Engineer: The target is an SLH domain-containing protein from Bacteroidota: MNKYGLIAIKSTQNFKENYSITEIYSRTAQVIFDSKSSQEKSCPKATYLGLCEEGLVKGIPEGKYTRSIDNKAYAVKAIKILKQTSQTLFSPKELWEQLELGNKSHNSQMDVVLALWENGLIVN

The starting antibody Fv is: VH: QVQLVQSGAEVKKPGASVKVSCKASGYTFTNYDINWMRQAPGQGLEWMGWILPSDGKAKYADKFQGRVTFTLDTSISTAYMELSRLRSDDTAVYYCARGGDSGLSGFAYWGQGTLVTVSS VL: DVVMTQSPLSLPVTLGQPASISCRSSQSLVSLDGVTYLHWYLQKPGQSPQLLIYKASNRASGVPDRFSGSGSGTDFTLKISRVEAEDVGVYYCMQIYSDPYTFGQGTKLEIK

This is the structural model for those sequences.
Amino acid sequence: MNKYGLIAIKSTQNFKENYSITEIYSRTAQVIFDSKSSQEKSCPKATYLGLCEEGLVKGIPEGKYTRSIDNKAYAVKAIKILKQTSQTLFSPKELWEQLELGNKSHNSQMDVVLALWENGLIVN
Amino acid sequence: QVQLVQSGAEVKKPGASVKVSCKASGYTFTNYDINWMRQAPGQGLEWMGWILPSDGKAKYADKFQGRVTFTLDTSISTAYMELSRLRSDDTAVYYCARGGDSGLSGFAYWGQGTLVTVSS
Amino acid sequence: DVVMTQSPLSLPVTLGQPASISCRSSQSLVSLDGVTYLHWYLQKPGQSPQLLIYKASNRASGVPDRFSGSGSGTDFTLKISRVEAEDVGVYYCMQIYSDPYTFGQGTKLEIK
């Protein structure tokens, strides 16, 4: 599990309804990374916020938290794969390959998905 | 009950600016985007852009880029649309609408509309 | 930009008869996870638009079952099985997939 997976777990555990999940994510990223570019890396952030807006992360209300449709779609499809093959262990790269996206580069999206999945934070 | 209440009708001269407010209630303001549309008399709906309260950033349709600004005041759950350098073809009803979620996608909640009339 | 094309633009209908409205997008509105970002609205005279159908085929809360949506990809249809007087207004399709979000031109439904 990389640091982006850890941010997703900690943001979920630290969520309070009086605060934006986006603000909680940003504060969590500041604790874990020193650099702004790592804190604000768009693909893992959009993956987490996209799952949140779909109501797929336990304890986080549905809403509109990201402009990204693509990173959300990758994450939702990955969760469908994990639910259909719940006994299979995937690396982030292996799960990304299951999406059949050709030459599109993986940028920590599946690290977020797998961290949440493996820690029981995805809604059944 | 989700409710969006807009400011009242305005009459403006060409070259002026207008600022329309949209006060939201009945939901957590920072959990949903606000979209702005307009409708000229007898014409169809046109999307102007959106603002995402969770990050405070706005996106504008290219047609309006440089003339429109979306802002928020999260302390009073209010979104604003300001359109500058008004022309007569900016005469329209302006709507705010809350964005949808996975369970009710699309724009289910609209403000009542604000008529802006631009005449000399 | 995604162009949304509705037909017909004017739809006079006899009460109790069916109505059908076509909407075509210039590109697919289906995401990788199978969601179709195509929605239908009714604007009754003097009112704000109201959501009828979301994600191509789902009726919004309070919408009668005589309204149905179908289609996928680029071709979509709204059907009214039996038109009632309260159905008068302008129907819009809208895509919320690609910026800028775009509406069809509208279809004005009138009772003949």

Analyst: None of these binders has been made or tested, so every structure and binding effect is a prediction.

Engineer: Numbering each chain sequentially, take heavy Leu104 to Asp in CDR-H3, where the leucine has no steady target contact. Is this variant expected to keep, gain or lose binding?

Analyst: It is likely to gain a great deal, and it becomes the reference. Asp104 forms salt bridges with target Lys64 and Lys72, and heavy Gly103 gains a backbone hydrogen bond with target Gly63. Pairing with two lysines probably outweighs both the nearby negative charge of target Glu53 and two lost contacts, heavy Leu52 with target Tyr65 and heavy Ser54 with target Thr22.

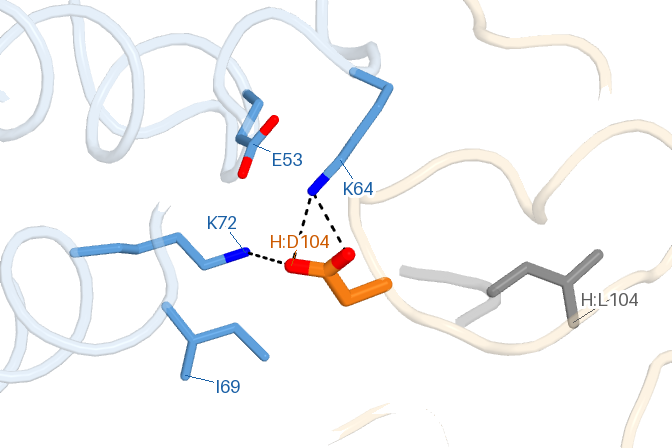
Heavy Leu104 to Asp, with the old side chain gray, the new one orange, and target Glu53, Lys64, Ile69 and Lys72 blue. The close-ups each come from a single predicted structure, whose polar contacts are dashed; the description keeps to bonds found in a majority of the models.

Engineer: Light Asp33, in CDR-L1, rests against target Ala73 and Val76. Does Asp33 to Leu sacrifice binding strength?

Analyst: Yes, predicted strength falls sharply. No reliable pose emerges, so contacts cannot explain why, but hydrophobic neighbors alone seem a poor reason to remove this charge.

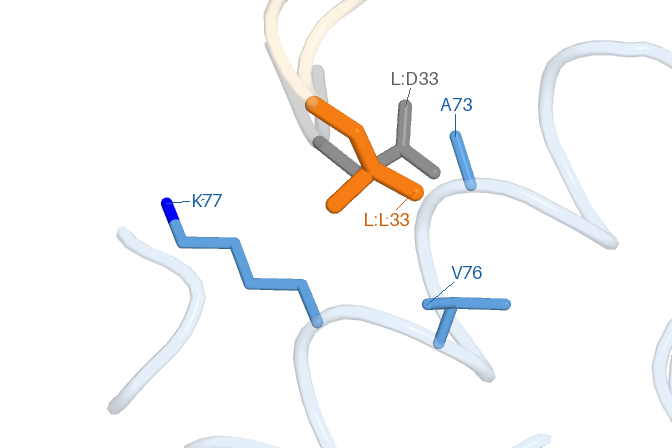
Light Asp33 to Leu, with target Ala73, Val76 and Lys77.

Engineer: Heavy Lys57, in CDR-H2, has a backbone hydrogen bond to target Arg67. Is the Lys57 to Gln variant a stronger binder?

Analyst: No, it is predicted to bind about as well, so the reference stays. The bond persists, which suggests it does not require lysine's charge.

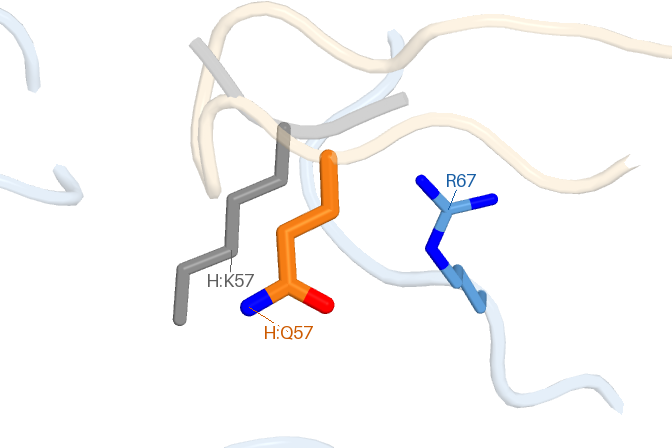
Heavy Lys57 to Gln, with target Arg67.

Engineer: Light Leu32, in CDR-L1, nestles against target Tyr74, Lys77 and Leu101. Does Leu32 to Asp weaken or strengthen binding?

Analyst: It greatly weakens predicted binding and leaves no dependable pose. Despite the lysine, this patch probably favors a nonpolar partner, since burying a carboxylate is costly.

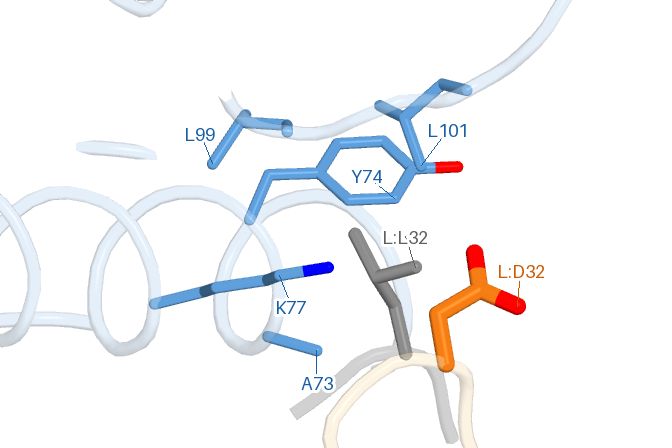
Light Leu32 to Asp, with target Ala73, Tyr74, Lys77, Leu99 and Leu101.

Engineer: Light Lys55, in CDR-L2, only grazes target Glu54. Should I expect Lys55 to Asn to keep, gain or lose binding?

Analyst: It is likely to lose a lot, and its placement becomes uncertain. The lysine may provide an attraction to the glutamate that needs little direct contact.

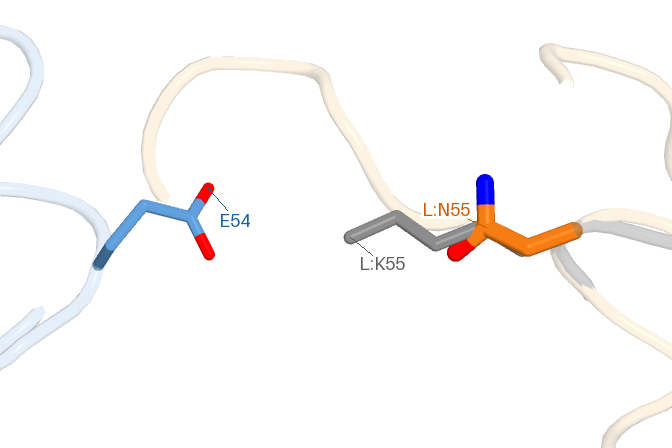
Light Lys55 to Asn, laid onto the reference pose, with target Glu54.

Engineer: Heavy Asn31, in CDR-H1, touches target Tyr65 and shares a backbone hydrogen bond with target Lys64. Light Tyr97, in CDR-L3, lies against target Ile69. Does combining heavy Asn31 to Leu with light Tyr97 to Lys sacrifice strength?

Analyst: Yes, computed strength drops. Leu31 keeps both contacts and adds target Pro61, but Lys97 only brushes target Ile69 and Asp70, and heavy Gly103 loses its bond with target Gly63. Lost aromatic packing may be responsible, though the two replacements cannot be judged separately.

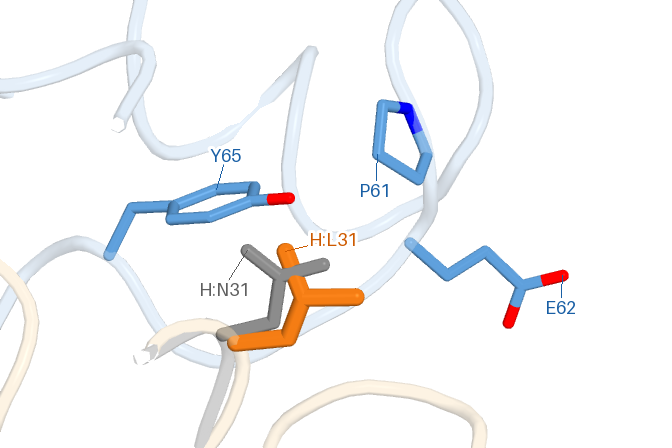
Heavy Asn31 to Leu, with target Pro61, Glu62 and Tyr65.

Engineer: Heavy Ser54, in CDR-H2, sits just within reach of target Ser20, Thr22 and Lys64. Does Ser54 to Met make a stronger binder?

Analyst: No, it is predicted to be weaker. Methionine does settle against target Ser20, Thr22 and Tyr65, so the contacts do not explain the loss. Added packing need not mean a better design.

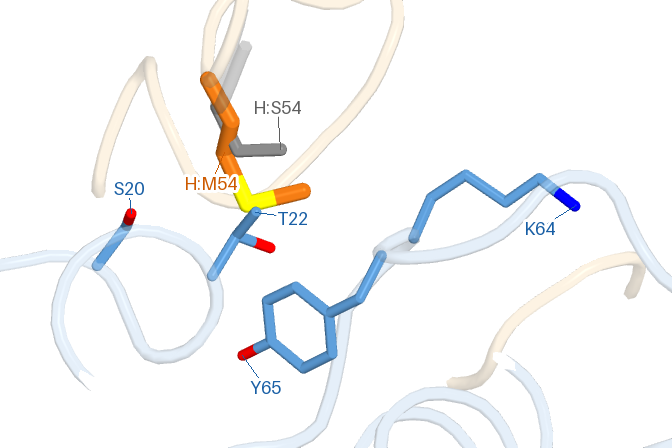
Heavy Ser54 to Met, with target Ser20, Thr22, Lys64 and Tyr65.

Engineer: Heavy Tyr32, in CDR-H1, lies against target Gly63. Does Tyr32 to Ser weaken or strengthen binding?

Analyst: It weakens modelled binding severely. Serine loses that contact and only skims target Lys64. Glycine leaves the target backbone exposed, and a broad ring probably covers it in a way serine cannot.

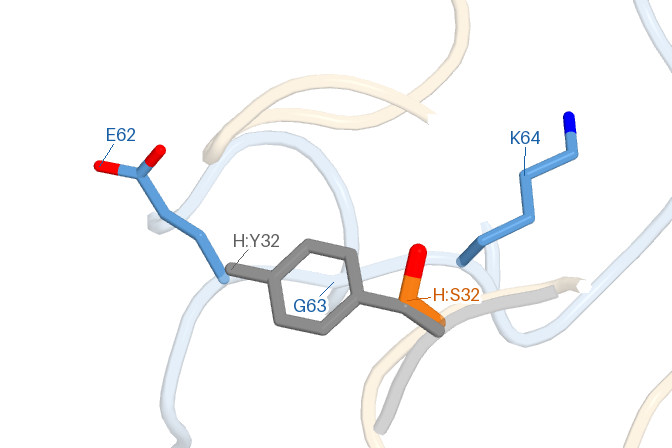
Heavy Tyr32 to Ser, with target Glu62, Gly63 and Lys64.

Engineer: Heavy Asp104 bridges target Lys64 and Lys72, close to target Glu53. Is Asp104 to Val expected to keep, gain or lose binding?

Analyst: It is likely to lose heavily. Valine finds no lasting contact, and the bond between heavy Gly103 and target Gly63 disappears. With both leucine and valine far behind aspartate, charge pairing looks like this position's main contribution.

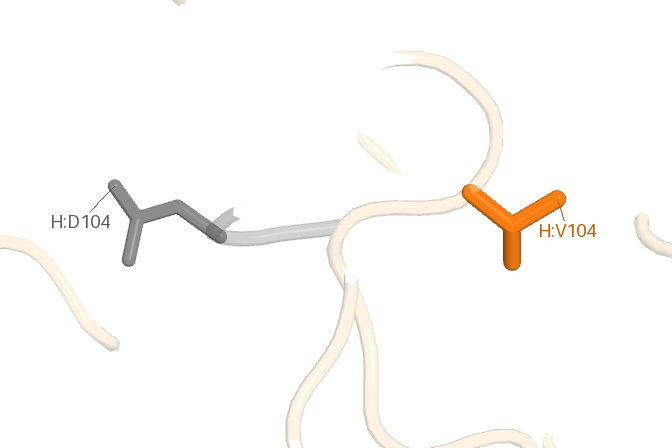
Heavy Asp104 to Val, with the old binder laid onto the new pose.

Engineer: Heavy Lys57 has its backbone bond to target Arg67, and light Lys55 its faint contact with target Glu54. Do heavy Lys57 to Gln and light Lys55 to Gln together sacrifice strength?

Analyst: Yes, predicted strength is sacrificed. Neither glutamine holds a target contact, while heavy Asp104 loses its bridge to target Lys64 and comes near the negative charge of target Glu54. Since the heavy replacement alone changes little, suspicion falls on light Lys55, which may offset the acidic residues around heavy Asp104. That also fits the asparagine variant, though a joint effect remains possible.

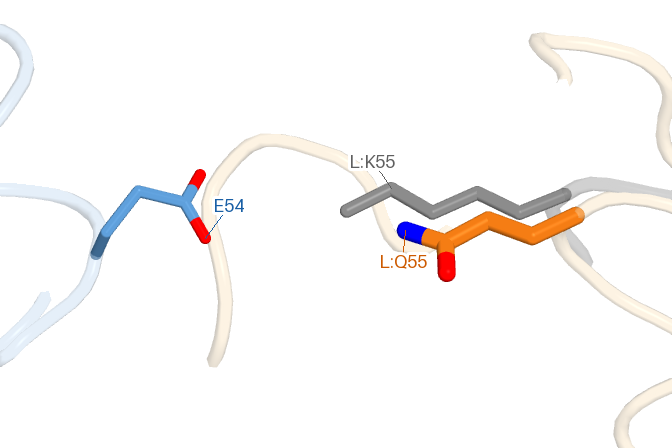
Light Lys55 to Gln, with target Glu54.

Engineer: Back at heavy Tyr32, which covers target Gly63, is the Tyr32 to Trp variant a stronger binder?

Analyst: No, it is expected to bind about as well, and the reference keeps tyrosine. Tryptophan still covers Gly63, although heavy Gly103 loses its bond to that residue. Set beside serine, this suggests that either large aromatic ring will serve.

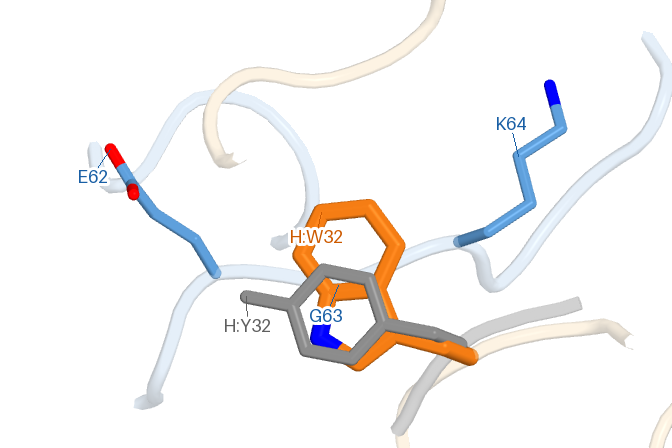
Heavy Tyr32 to Trp, with target Glu62, Gly63 and Lys64.

Engineer: Heavy Gly103, in CDR-H3, bonds backbone to backbone with target Gly63. Does Gly103 to Leu weaken or strengthen binding?

Analyst: Predicted binding weakens greatly, with no trustworthy pose to inspect. A bulky side chain may crowd the target or prevent a loop shape that glycine allows.

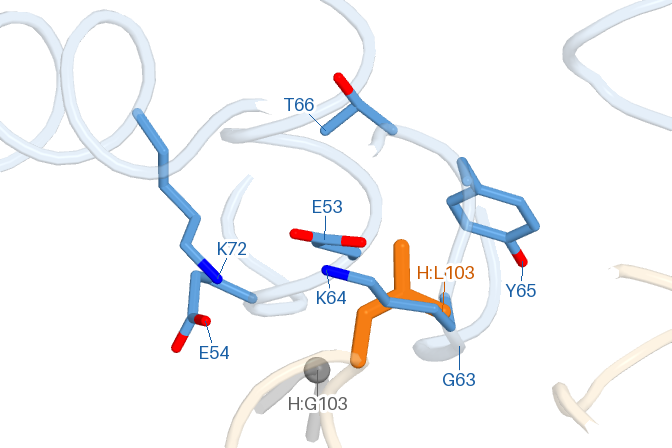
Heavy Gly103 to Leu, laid onto the reference pose, with target residues including Glu53, Glu54, Gly63 and Lys64.

Engineer: Heavy Ser102, in CDR-H3, has a backbone hydrogen bond to target Glu62, and light Leu32 contacts target Tyr74, Lys77 and Leu101. Does heavy Ser102 to Lys with light Leu32 to Ile sacrifice strength?

Analyst: No, predicted strength improves, and this variant becomes the reference. Lys102 lies against target Glu54 and Glu62 in place of the hydrogen bond, while Ile32 keeps leucine's partners and adds target Ala73. A positive charge plausibly suits the acidic patch, and isoleucine may fit the nonpolar one more closely, but neither can be credited alone.

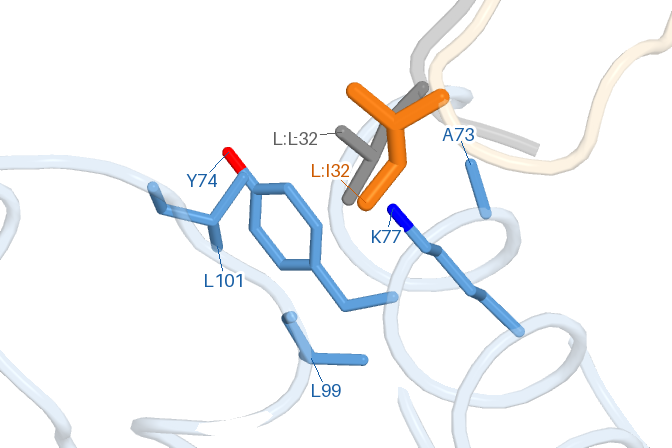
Light Leu32 to Ile, with target Ala73, Tyr74, Lys77, Leu99 and Leu101.

Engineer: Heavy Trp50, in CDR-H2, presses against target Lys64 and Arg67. Is the Trp50 to Gln variant a stronger binder?

Analyst: Yes, it is predicted to be stronger and becomes the reference. Gln50 hydrogen bonds to target Arg67, and heavy Lys59 now rests against that arginine. Heavy Asp55 loses a salt bridge to the same arginine, and heavy Leu52 loses contact with target Lys64. A smaller, polar residue may accommodate the arginine well enough to outweigh those losses.

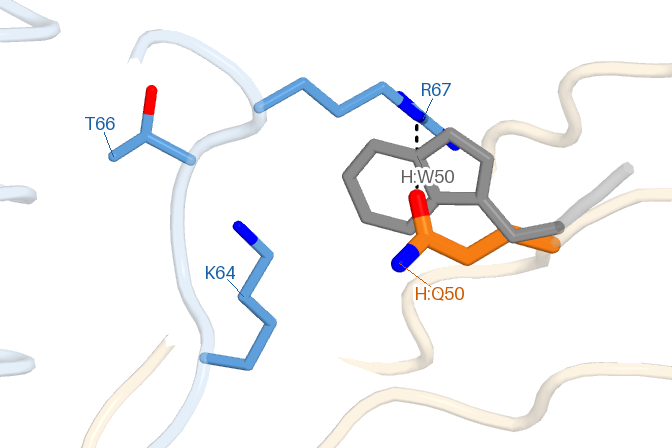
Heavy Trp50 to Gln, with target Lys64, Thr66 and Arg67.

Engineer: Which design is best overall?

Analyst: The current reference, which is predicted to bind far better than the start and has a confidently modelled interface. It carries heavy Trp50 to Gln, Ser102 to Lys and Leu104 to Asp, plus light Leu32 to Ile.

Its sequence is: VH: QVQLVQSGAEVKKPGASVKVSCKASGYTFTNYDINWMRQAPGQGLEWMGQILPSDGKAKYADKFQGRVTFTLDTSISTAYMELSRLRSDDTAVYYCARGGDKGDSGFAYWGQGTLVTVSS VL: DVVMTQSPLSLPVTLGQPASISCRSSQSLVSIDGVTYLHWYLQKPGQSPQLLIYKASNRASGVPDRFSGSGSGTDFTLKISRVEAEDVGVYYCMQIYSDPYTFGQGTKLEIK

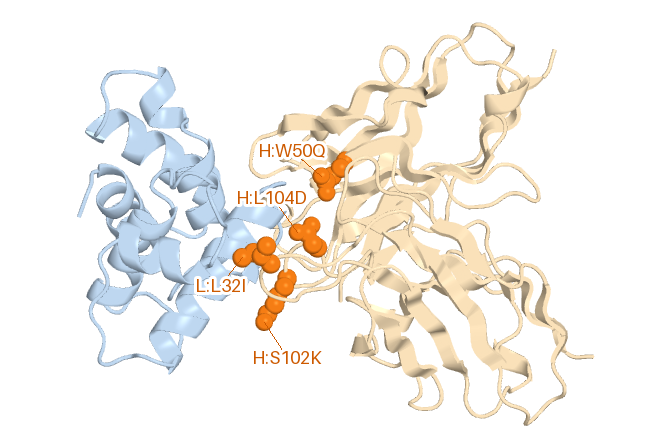
The whole final complex, with the target pale blue, the binder pale orange and the side chains that differ from the start as orange spheres.

Engineer: What does this target want from a binder?

Analyst: The predictions most clearly favor aspartate at heavy 104, paired with target Lys64 and Lys72, next to glycine at heavy 103. They also favor an aromatic ring at heavy 32 over target Gly63, glutamine at heavy 50 to bond with target Arg67, and a branched nonpolar residue at light 32 against target Tyr74, Lys77 and Leu101. Light Asp33 is worth keeping, as is light Lys55 near target Glu54. Lysine at heavy 102 appears to suit that same acidic patch, though its support comes only from a paired replacement.

The predictions disfavor nonpolar residues at heavy 104, leucine at heavy 103 or light 33, serine at heavy 32, aspartate at light 32 and methionine at heavy 54. They also count against removing the charge at light 55, and against combining heavy Leu31 with light Lys97. On the whole, they favor matching the charge and shape of each patch over simply adding hydrophobic bulk.